Designing a nanobody against an enterobacterial PTS lactose/cellobiose transporter subunit IIA

The target is the PTS lactose/cellobiose transporter subunit IIA from Enterobacterales, whose sequence here may be one domain of the protein.

Target sequence: MTTATALDLEEIVLSIIVNAGEARSQSLQALSLAGEGNLVEARARLSAAELALREAHKTQTRLIEDEARGIHHPVSLLMIHAQDHLMNAITINDLVSIQIKKYA

Starting nanobody, numbered sequentially from its first residue: EVQLVESGGGLVQPGGSLRLSCAASGRTFSDYTMGWFRQAPGQEREFVALIRRYGDDTDYSDSAKGRFTISRDNAKNTVYLQMNSLKPEDTGVYFCAASDSALDDFDYWGQGTQVTVSS

This is the structural model for those sequences.
Amino acid sequence: MTTATALDLEEIVLSIIVNAGEARSQSLQALSLAGEGNLVEARARLSAAELALREAHKTQTRLIEDEARGIHHPVSLLMIHAQDHLMNAITINDLVSIQIKKYA
Amino acid sequence: EVQLVESGGGLVQPGGSLRLSCAASGRTFSDYTMGWFRQAPGQEREFVALIRRYGDDTDYSDSAKGRFTISRDNAKNTVYLQMNSLKPEDTGVYFCAASDSALDDFDYWGQGTQVTVSS
């Protein structure tokens, strides 16, 4: 339980952090590209950002499903940090998606 | 708000084909990921296919892969589901759905069109 679960949680935390960072980076690049008039590349960057968000969200959903089945994982500062990164990336992506409509 | 109207359902023989259309009205069709879902009597609504708003990337359920093709025409505000090699198991009400979110949260739904695959 604990050793295998601990390894799974570390992989989950890393996956969330990496994918959230990717989504944030791609979203911000899309905004910059749209401001320069390159809407084609901006949309390509938003596509990449959305892929990364979907990957991170699948990982978060796995944890939620575990809790629904009665499997409660320990809460760690690293997991909280990962969730902060995910929520920030989602918010940034939403804002950029709205702003890019102004250039279309 | 986006409003969705499906068409193209009907009765078809096993092995046959149908093409479903979903006309979207309202605003900014290109900002929506579009999807098709189906529901057989007494069963939960299940995912069939989606086509994403950016890049037109697609995804299919296992039962749809290889037989169904989703496509979209942003100039006509229309999404299509080409259904080939239809089986009786494909019978159900087919719903068009739209999401304006990266997380595949489909908040907008049509009324559905009936597809019946029967001898």
């Amino acid at each position: 339980m604990t050793t295998a679960t601990a390894l799974d949680l570390e992989e989950i935390v890393l996956s969330i952090i990496v994918n959230a960072g990717e989504a944030r980076s791609q979203s911000l690049q899309a905004l910059s590209l749209a401001g320069e008039g390159n809407l084609v590349e901006a949309r390509a960057r938003l596509s990449a950002a959305e892929l990364a968000l979907r990957e991170a969200h699948k990982t978060q959903t796995r944890l939620i499903e575990d809790e629904a089945r009665g499997i409660h994982h320990p809460v760690s500062l690293l997991m909280i940090h990962a969730q902060d990164h995910l929520m920030n990336a989602i918010t940034i992506n939403d804002l950029v998606s709205i702003q890019i409509k102004k250039y279309a | 708000e986006v409003q969705l109207v499906e068409s193209g359902g009907g009765l078809v023989q096993p092995g046959g084909s149908l093409r479903l259309s979903c006309a979207a009205s309202g605003r900014t069709f290109s900002d929506y990921t579009m999807g098709w879902f189906r529901q057989a009597p007494g069963q939960e609504r299940e995912f069939v296919a989606l086509i994403r708003r950016y890049g037109d990337d697609t995804d299919y359920s296992d039962s749809a892969k290889g037989r169904f093709t989703i496509s979209r025409d942003n100039a006509k505000n229309t999404v299509y589901l080409q259904m080939n090699s239809l089986k009786p198991e494909d019978t159900g009400v087919y719903f068009c759905a739209a999401s304006d979110s990266a997380l595949d949260d489909f908040d907008y739904w049509g009324q559905g069109t009936q597809v019946t695959v029967s001898s």

Both the structures and the verdicts on binding below are computed, coming from modelled complexes and how favorable their interfaces look, and nothing here has been measured.

The first variant carries Arg52→Ile/Asp57→Leu, two mutations in CDR2. The starting nanobody has no reliably modelled pose, so the contacts of the old side chains cannot be stated. Predicted binding is strongly improved, and this variant becomes the current lead. Ile52 now lies against target Ser47, Glu50 and Leu51, while Leu57 covers target Ser47 and Ala48. A likely reason is that two charged side chains have given way to greasy ones that suit the nonpolar surface of Leu51 and Ala48.

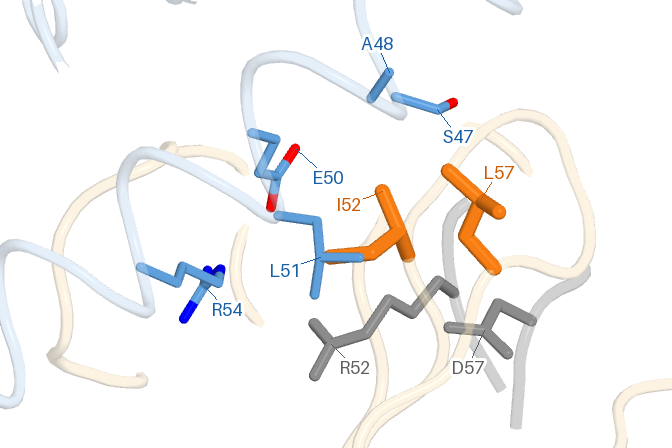
Close-up of Arg52→Ile/Asp57→Leu near target Ser47, Ala48, Glu50 and Leu51, with old side chains gray, new ones orange and target residues blue. Dashes in these pictures mark polar contacts in a single prediction; the description keeps to bonds found in a majority of the models.

Next comes Thr33→Leu/Tyr54→His. In the current lead, Thr33 in CDR1 hydrogen-bonds to target Glu50, and Tyr54 in CDR2 rests on target Arg43 and Leu46. The pair is predicted to be very harmful, and the model no longer gives a dependable pose, so the new contacts are unknown. Leucine cannot make the hydrogen bond that threonine offers Glu50, which may contribute, but the two mutations are not separated.

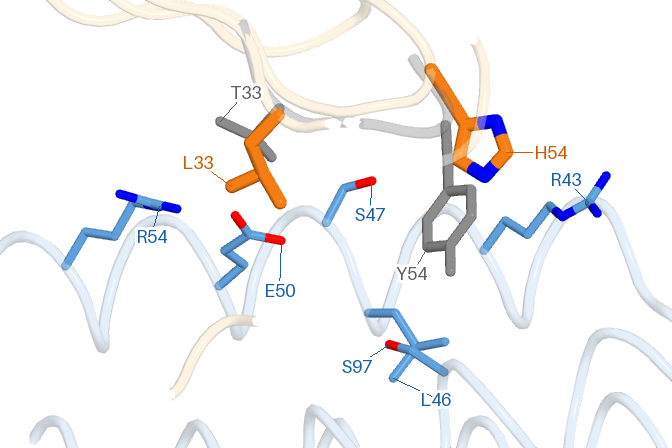
Close-up of Thr33→Leu/Tyr54→His, laid onto the earlier pose, with target Arg43, Leu46 and Glu50.

A broader variant combines Arg53→Met/Tyr54→His/Ala102→Tyr/Asp104→Phe. Arg53 forms salt bridges with target Glu50 and Asp94, and its backbone hydrogen-bonds to target Ser47. Tyr54 sits on Arg43 and Leu46 of the target. In CDR3, Ala102 touches target Glu50 and Asn93 and makes a backbone hydrogen bond to Asp94, while Asp104 contacts target His57 and hydrogen-bonds to Thr61. Predicted binding is sharply reduced, with no trustworthy pose. Methionine has no charge with which to answer the two target acids, one plausible cause among four mutations.

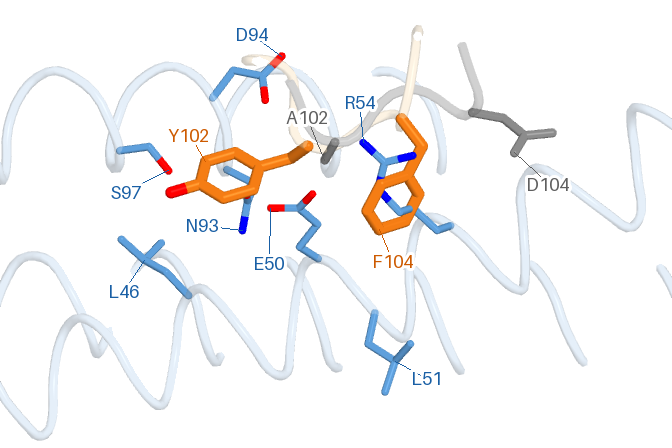
Close-up of Ala102→Tyr and Asp104→Phe, laid onto the earlier pose, with target Glu50, Arg54, Asn93 and Asp94.

Asp31→Asn/Tyr54→Ala trims two side chains. Asp31, in CDR1, forms a salt bridge with target Lys101, and Tyr54 again covers target Arg43 and Leu46. The variant is predicted to be very harmful, and its docking becomes uncertain. Asparagine is neutral and alanine is small, so the likely cost is a lost charge pair, a lost aromatic contact, or both.

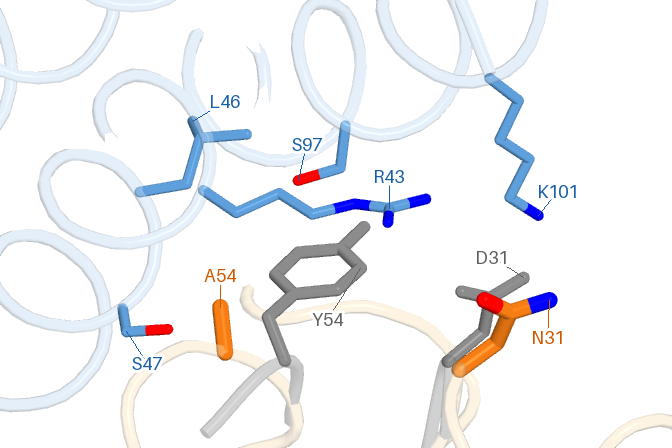
Close-up of Asp31→Asn/Tyr54→Ala, laid onto the earlier pose, with target Arg43, Leu46 and Lys101.

Leu50→Phe/Leu57→Ile swaps one hydrophobic residue for another at two CDR2 positions. Leu50 only grazes target Arg54, whereas Leu57 lies on target Ser47 and Ala48. Predicted binding falls steeply, although this time the pose survives. Phe50 gains contact with target Leu51 and Arg54, and Ile57 touches Ser47 and Leu51, but Ala102 loses its contact with target Glu50. That small loss hardly accounts for so large a drop, so the contacts leave the result mostly unexplained.

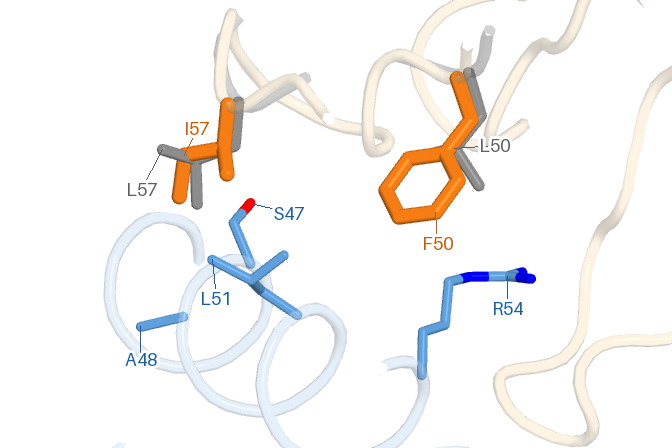
Close-up of Leu50→Phe/Leu57→Ile with target Ser47, Ala48, Leu51 and Arg54.

Tyr54→Phe/Gly55→Pro changes neighboring CDR2 residues. Tyr54 packs against target Arg43 and Leu46, and Gly55 makes slight contact with target Ser47. The outcome is a large predicted loss, without a reliable pose. Phenylalanine keeps the aromatic ring, so the rigidity of proline is a reasonable suspect, though the pair cannot settle it.

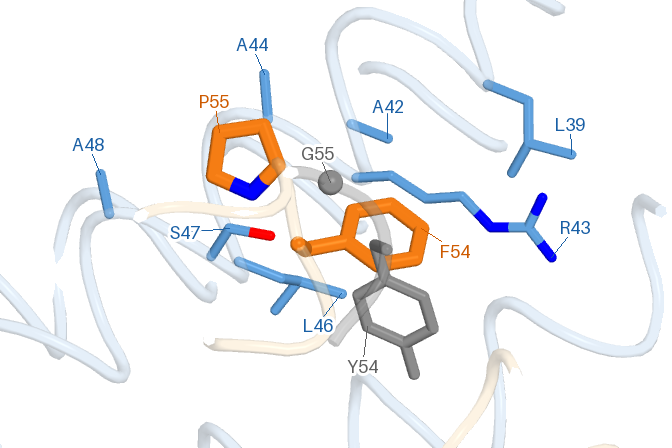
Close-up of Tyr54→Phe/Gly55→Pro, laid onto the earlier pose, with target Arg43, Leu46 and Ser47.

In Ile52→Met/Asp104→Gly, the first mutation replaces a residue seated on target Ser47, Glu50 and Leu51. The second removes the side chain of Asp104, which contacts target His57 and hydrogen-bonds to Thr61. Predicted binding is much reduced, and the interface can no longer be modelled with confidence. Glycine cannot supply the lost side-chain hydrogen bond, which may matter more than exchanging one hydrophobic residue for another at 52.

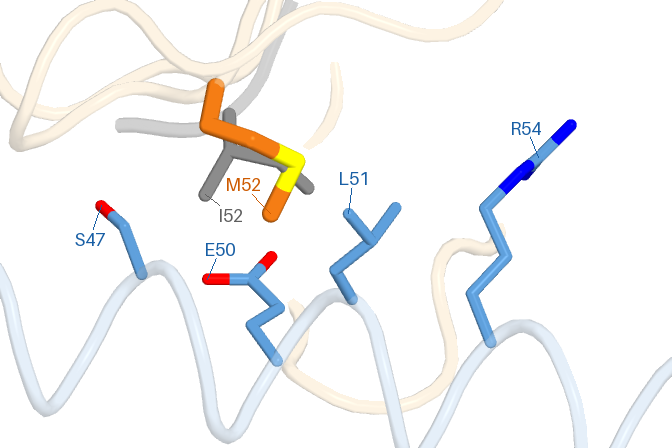
Close-up of Ile52→Met with target Ser47, Glu50 and Leu51.

Tyr54→His/Ala102→Tyr repeats two mutations seen together earlier, now without the other two. Tyr54 touches target Arg43 and Leu46; Ala102 touches target Glu50 and Asn93, with a backbone hydrogen bond to Asp94. The pair is predicted to be very harmful and yields no secure pose. It is therefore enough on its own to spoil the prediction, and the bulk of tyrosine in place of small Ala102 is a likely contributor.

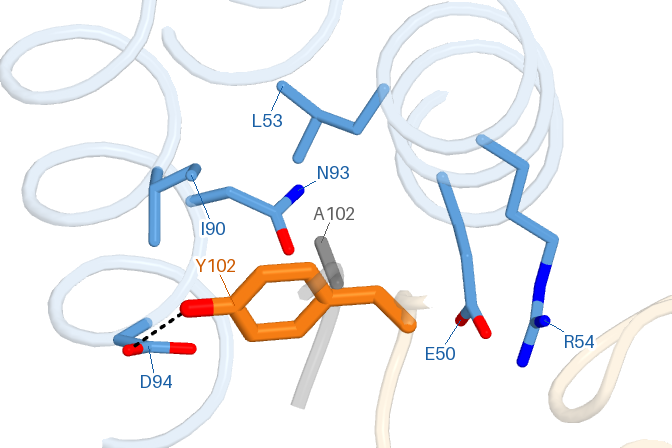
Close-up of Ala102→Tyr with target Glu50, Asn93 and Asp94.

Ile52→Thr/Tyr54→Phe/Ser101→Val/Asp105→Glu spans CDR2 and CDR3. Ile52 covers target Ser47, Glu50 and Leu51, and Tyr54 covers Arg43 and Leu46. Ser101 hydrogen-bonds to target Asp94 and, through its backbone, to Arg54, which Asp105 only brushes. Predicted binding drops heavily, and the pose is lost. Valine cannot replace serine's side-chain hydrogen bond to Asp94, a possible factor among the four.

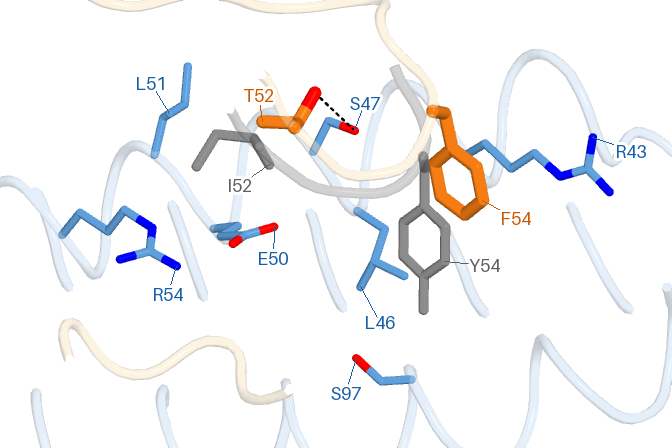
Close-up of Ile52→Thr/Tyr54→Phe with target Arg43, Leu46, Glu50 and Leu51.

Met34→Ile/Leu50→Gln/Tyr54→Asp/Thr58→Pro follows. Met34 has no steady target contact, Leu50 grazes target Arg54, Thr58 grazes Leu51, and Tyr54 lies on Arg43 and Leu46. Predicted binding is improved, and this variant becomes the current lead. Asp54 keeps the contacts with target Arg43 and Leu46 and adds a hydrogen bond to Ser97. Gln50 lightly touches Leu51 and Arg54, Gly55 gains a backbone hydrogen bond to Ser47, and Ala102 reaches Leu53. The new polar contact at Ser97 may help, but the gain belongs to the set of four.

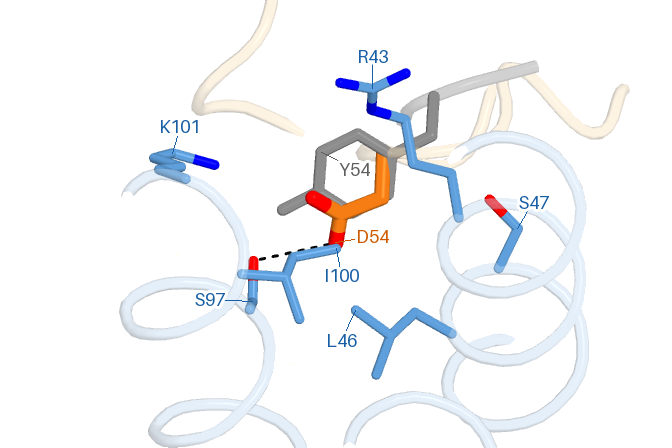
Close-up of Tyr54→Asp with target Arg43, Leu46 and Ser97.

Asp54→Val/Leu57→Ser/Ser101→Lys/Ala102→Leu alters four contact residues of the new lead. Asp54 contacts target Arg43, Leu46 and Ser97, and Leu57 contacts Ser47 and Leu51. Ser101 bonds to Arg54 and Asp94, while Ala102 nestles among Glu50, Leu53, Ile90 and Asn93. The result is a severe predicted loss with no dependable pose. Valine cannot keep aspartate's hydrogen bond to Ser97, and serine offers little greasy surface at 57, so either could contribute.

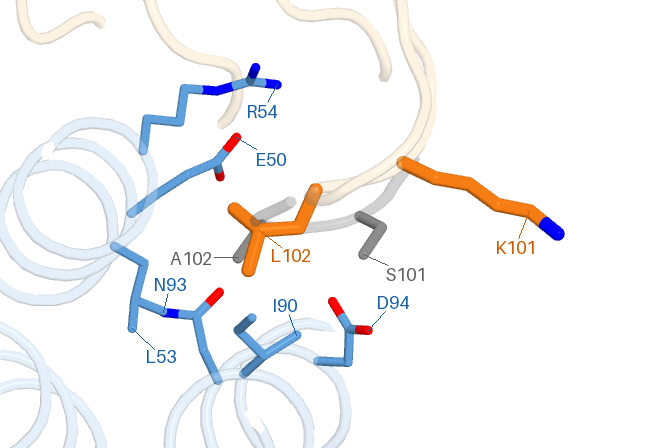
Close-up of Ser101→Lys/Ala102→Leu with target Glu50, Leu53, Ile90 and Asp94.

Ile52→Arg/Gly55→Ser restores the starting residue at 52. Ile52 lies on target Ser47 and Glu50, and Gly55 makes backbone hydrogen bonds to Arg43 and Ser47. The variant is predicted to be very harmful, and the docking is again unreliable. Long, charged arginine probably fits poorly where compact isoleucine sat, although the added side chain at 55 may also interfere.

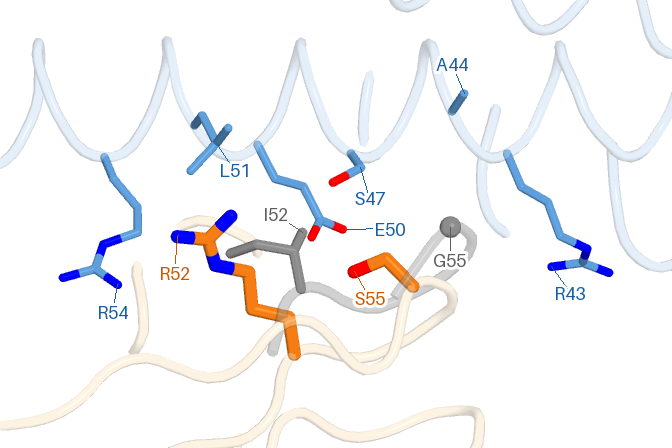
Close-up of Ile52→Arg/Gly55→Ser with target Arg43, Ser47 and Glu50.

With Arg53→Lys/Asp100→Pro, a basic residue replaces another. Arg53 pairs with target Glu50 and Asp94, hydrogen-bonds to Asn93, and bonds to Ser47 through its backbone; Asp100 has no steady contact. Predicted binding is essentially unchanged, so the current lead stays. Lys53 keeps the Glu50 salt bridge and the Ser47 bond but not the links to Asp94 and Asn93. Retained positive charge probably explains much of the tolerance.

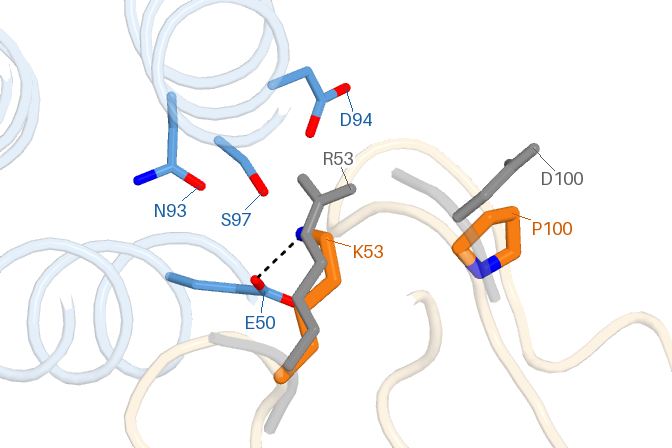
Close-up of Arg53→Lys/Asp100→Pro with target Glu50, Asn93 and Asp94.

Ile52→Leu/Leu57→Phe/Asp100→Lys/Ala102→Asp comes next. Ile52 touches target Ser47 and Glu50, Leu57 touches Ser47 and Leu51, and Asp100 touches nothing steadily. Ala102 sits by Glu50, Leu53, Ile90 and Asn93, with a backbone bond to Asp94. Predicted binding is greatly reduced, and no firm pose remains. Asp102 would put a negative charge beside target Glu50 and Asp94, a probable source of repulsion.

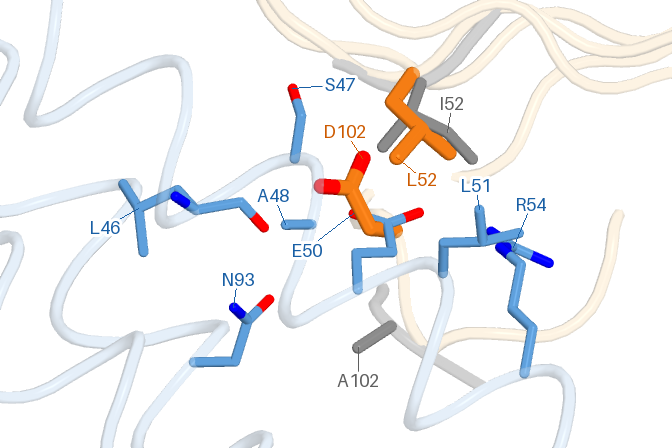
Close-up of Ile52→Leu/Ala102→Asp, laid onto the earlier pose, with target Ser47, Glu50, Leu51 and Asn93.

Ser99→Gly/Asp104→Tyr changes two CDR3 residues that both engage target Arg54, Ser99 by a hydrogen bond and Asp104 by a salt bridge. Predicted binding is improved, making this variant the current lead. Gly99 merely grazes Arg54, and Tyr104 has no steady target contact. Elsewhere, Ile52 regains Leu51, and Ala102 gains contact with Arg54 and a backbone hydrogen bond to His57 while giving up Glu50 and Asp94. These mixed changes do not clearly explain the gain.

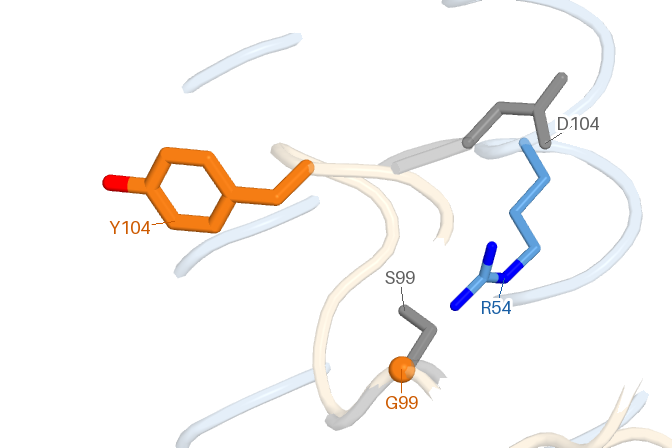
Close-up of Ser99→Gly/Asp104→Tyr, the old binder laid onto the new pose, with target Arg54.

Gln50→Leu/Asp54→Tyr/Gly99→Ser/Ser101→Asn returns three positions to earlier residues and adds a change at 101. Gln50 and Gly99 make only light contacts. Asp54 hydrogen-bonds to target Ser97 and touches Arg43 and Leu46, though it lies near acidic Glu50; Ser101 bonds to Arg54 and Asp94. Predicted binding is strongly reduced, yet the pose holds. Tyr54 still covers Arg43, Leu46 and Ser97, but Asn101 has only loose contacts, and Thr33 loses its hydrogen bond to Glu50. Fewer polar links may be the cost.

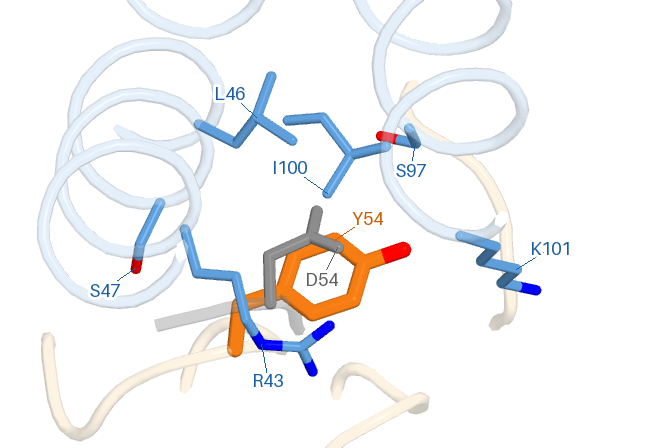
Close-up of Asp54→Tyr with target Arg43, Leu46 and Ser97.

Leu57→Val/Ser101→Arg shortens one side chain and lengthens another. Leu57 lies on target Ser47 and Leu51, and Ser101 bonds to Arg54 and Asp94. The variant is predicted to be very harmful despite a retained pose. Val57 touches Ser47 and Ala48 but not Leu51, while Arg101 only skims Glu50, Arg54 and Asp94. Placing arginine near the target's own Arg54 may be unfavorable.

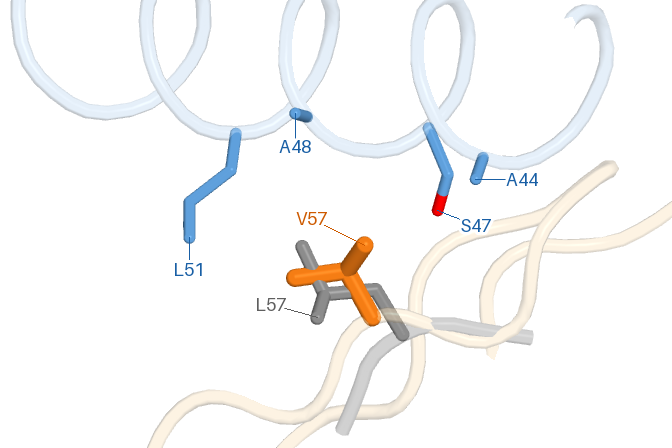
Close-up of Leu57→Val with target Ser47, Ala48 and Leu51.

Asp31→Gly/Arg53→Gly removes two charged side chains. Asp31 pairs with target Lys101; Arg53 pairs with Glu50 and Asp94 and bonds to Ser47 through its backbone. Predicted binding collapses, and so does confidence in the pose. Glycine can form none of these salt bridges, the most likely reason.

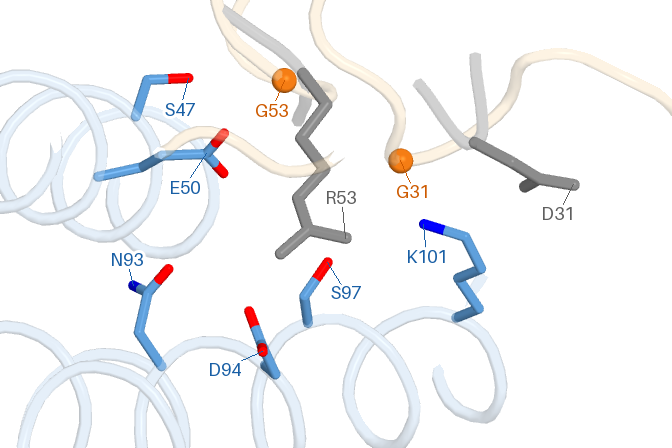
Close-up of Asp31→Gly/Arg53→Gly, laid onto the earlier pose, with target Glu50, Asp94 and Lys101.

The overall best is the Ser99→Gly/Asp104→Tyr variant, with the mutations it inherited at 34, 50, 52, 54, 57 and 58. Its predicted binding is far better than that of the starting nanobody.

Best design: EVQLVESGGGLVQPGGSLRLSCAASGRTFSDYTIGWFRQAPGQEREFVAQIIRDGDLPDYSDSAKGRFTISRDNAKNTVYLQMNSLKPEDTGVYFCAAGDSALYDFDYWGQGTQVTVSS

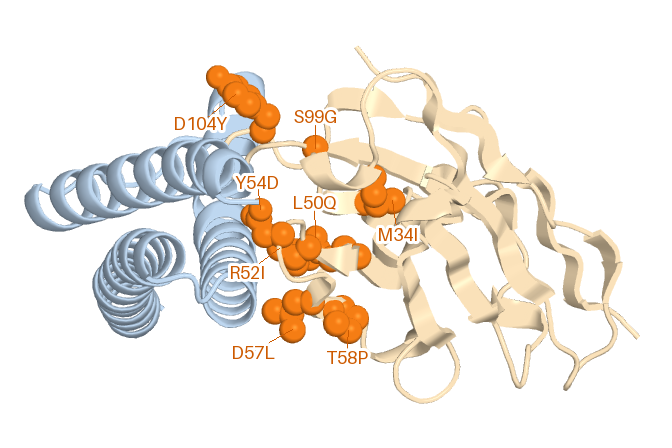
The whole final complex, with the target pale blue, the binder pale orange and the side chains that differ from the start shown as orange spheres.

For this target, the predictions favor a greasy CDR2 contact flanked by well-placed charges. Ile52 and Leu57 cover target Ser47 and Leu51; every replacement tried at either position lost, including similar hydrophobic ones, though always in company. Position 53 wants a positive charge facing target Glu50 and Asp94: lysine is tolerated, while methionine and glycine appear only in losing variants. Asp31, opposite target Lys101, and Thr33, beside Glu50, are best kept. At 54, aspartate is favored for its reach to Ser97, with tyrosine a workable earlier choice. Gly55 should stay glycine. In CDR3, a small Ala102 and a Ser101 bonded to Arg54 and Asp94 look best, since bulkier or charged replacements there always accompanied losses. Asp105 forms a salt bridge with Arg54 in the best design, whereas Asp104 proved dispensable when tyrosine replaced it alongside Gly99. Because nearly all of these mutations were tried in groups, each preference is a well-supported guess about the model, not a proven rule.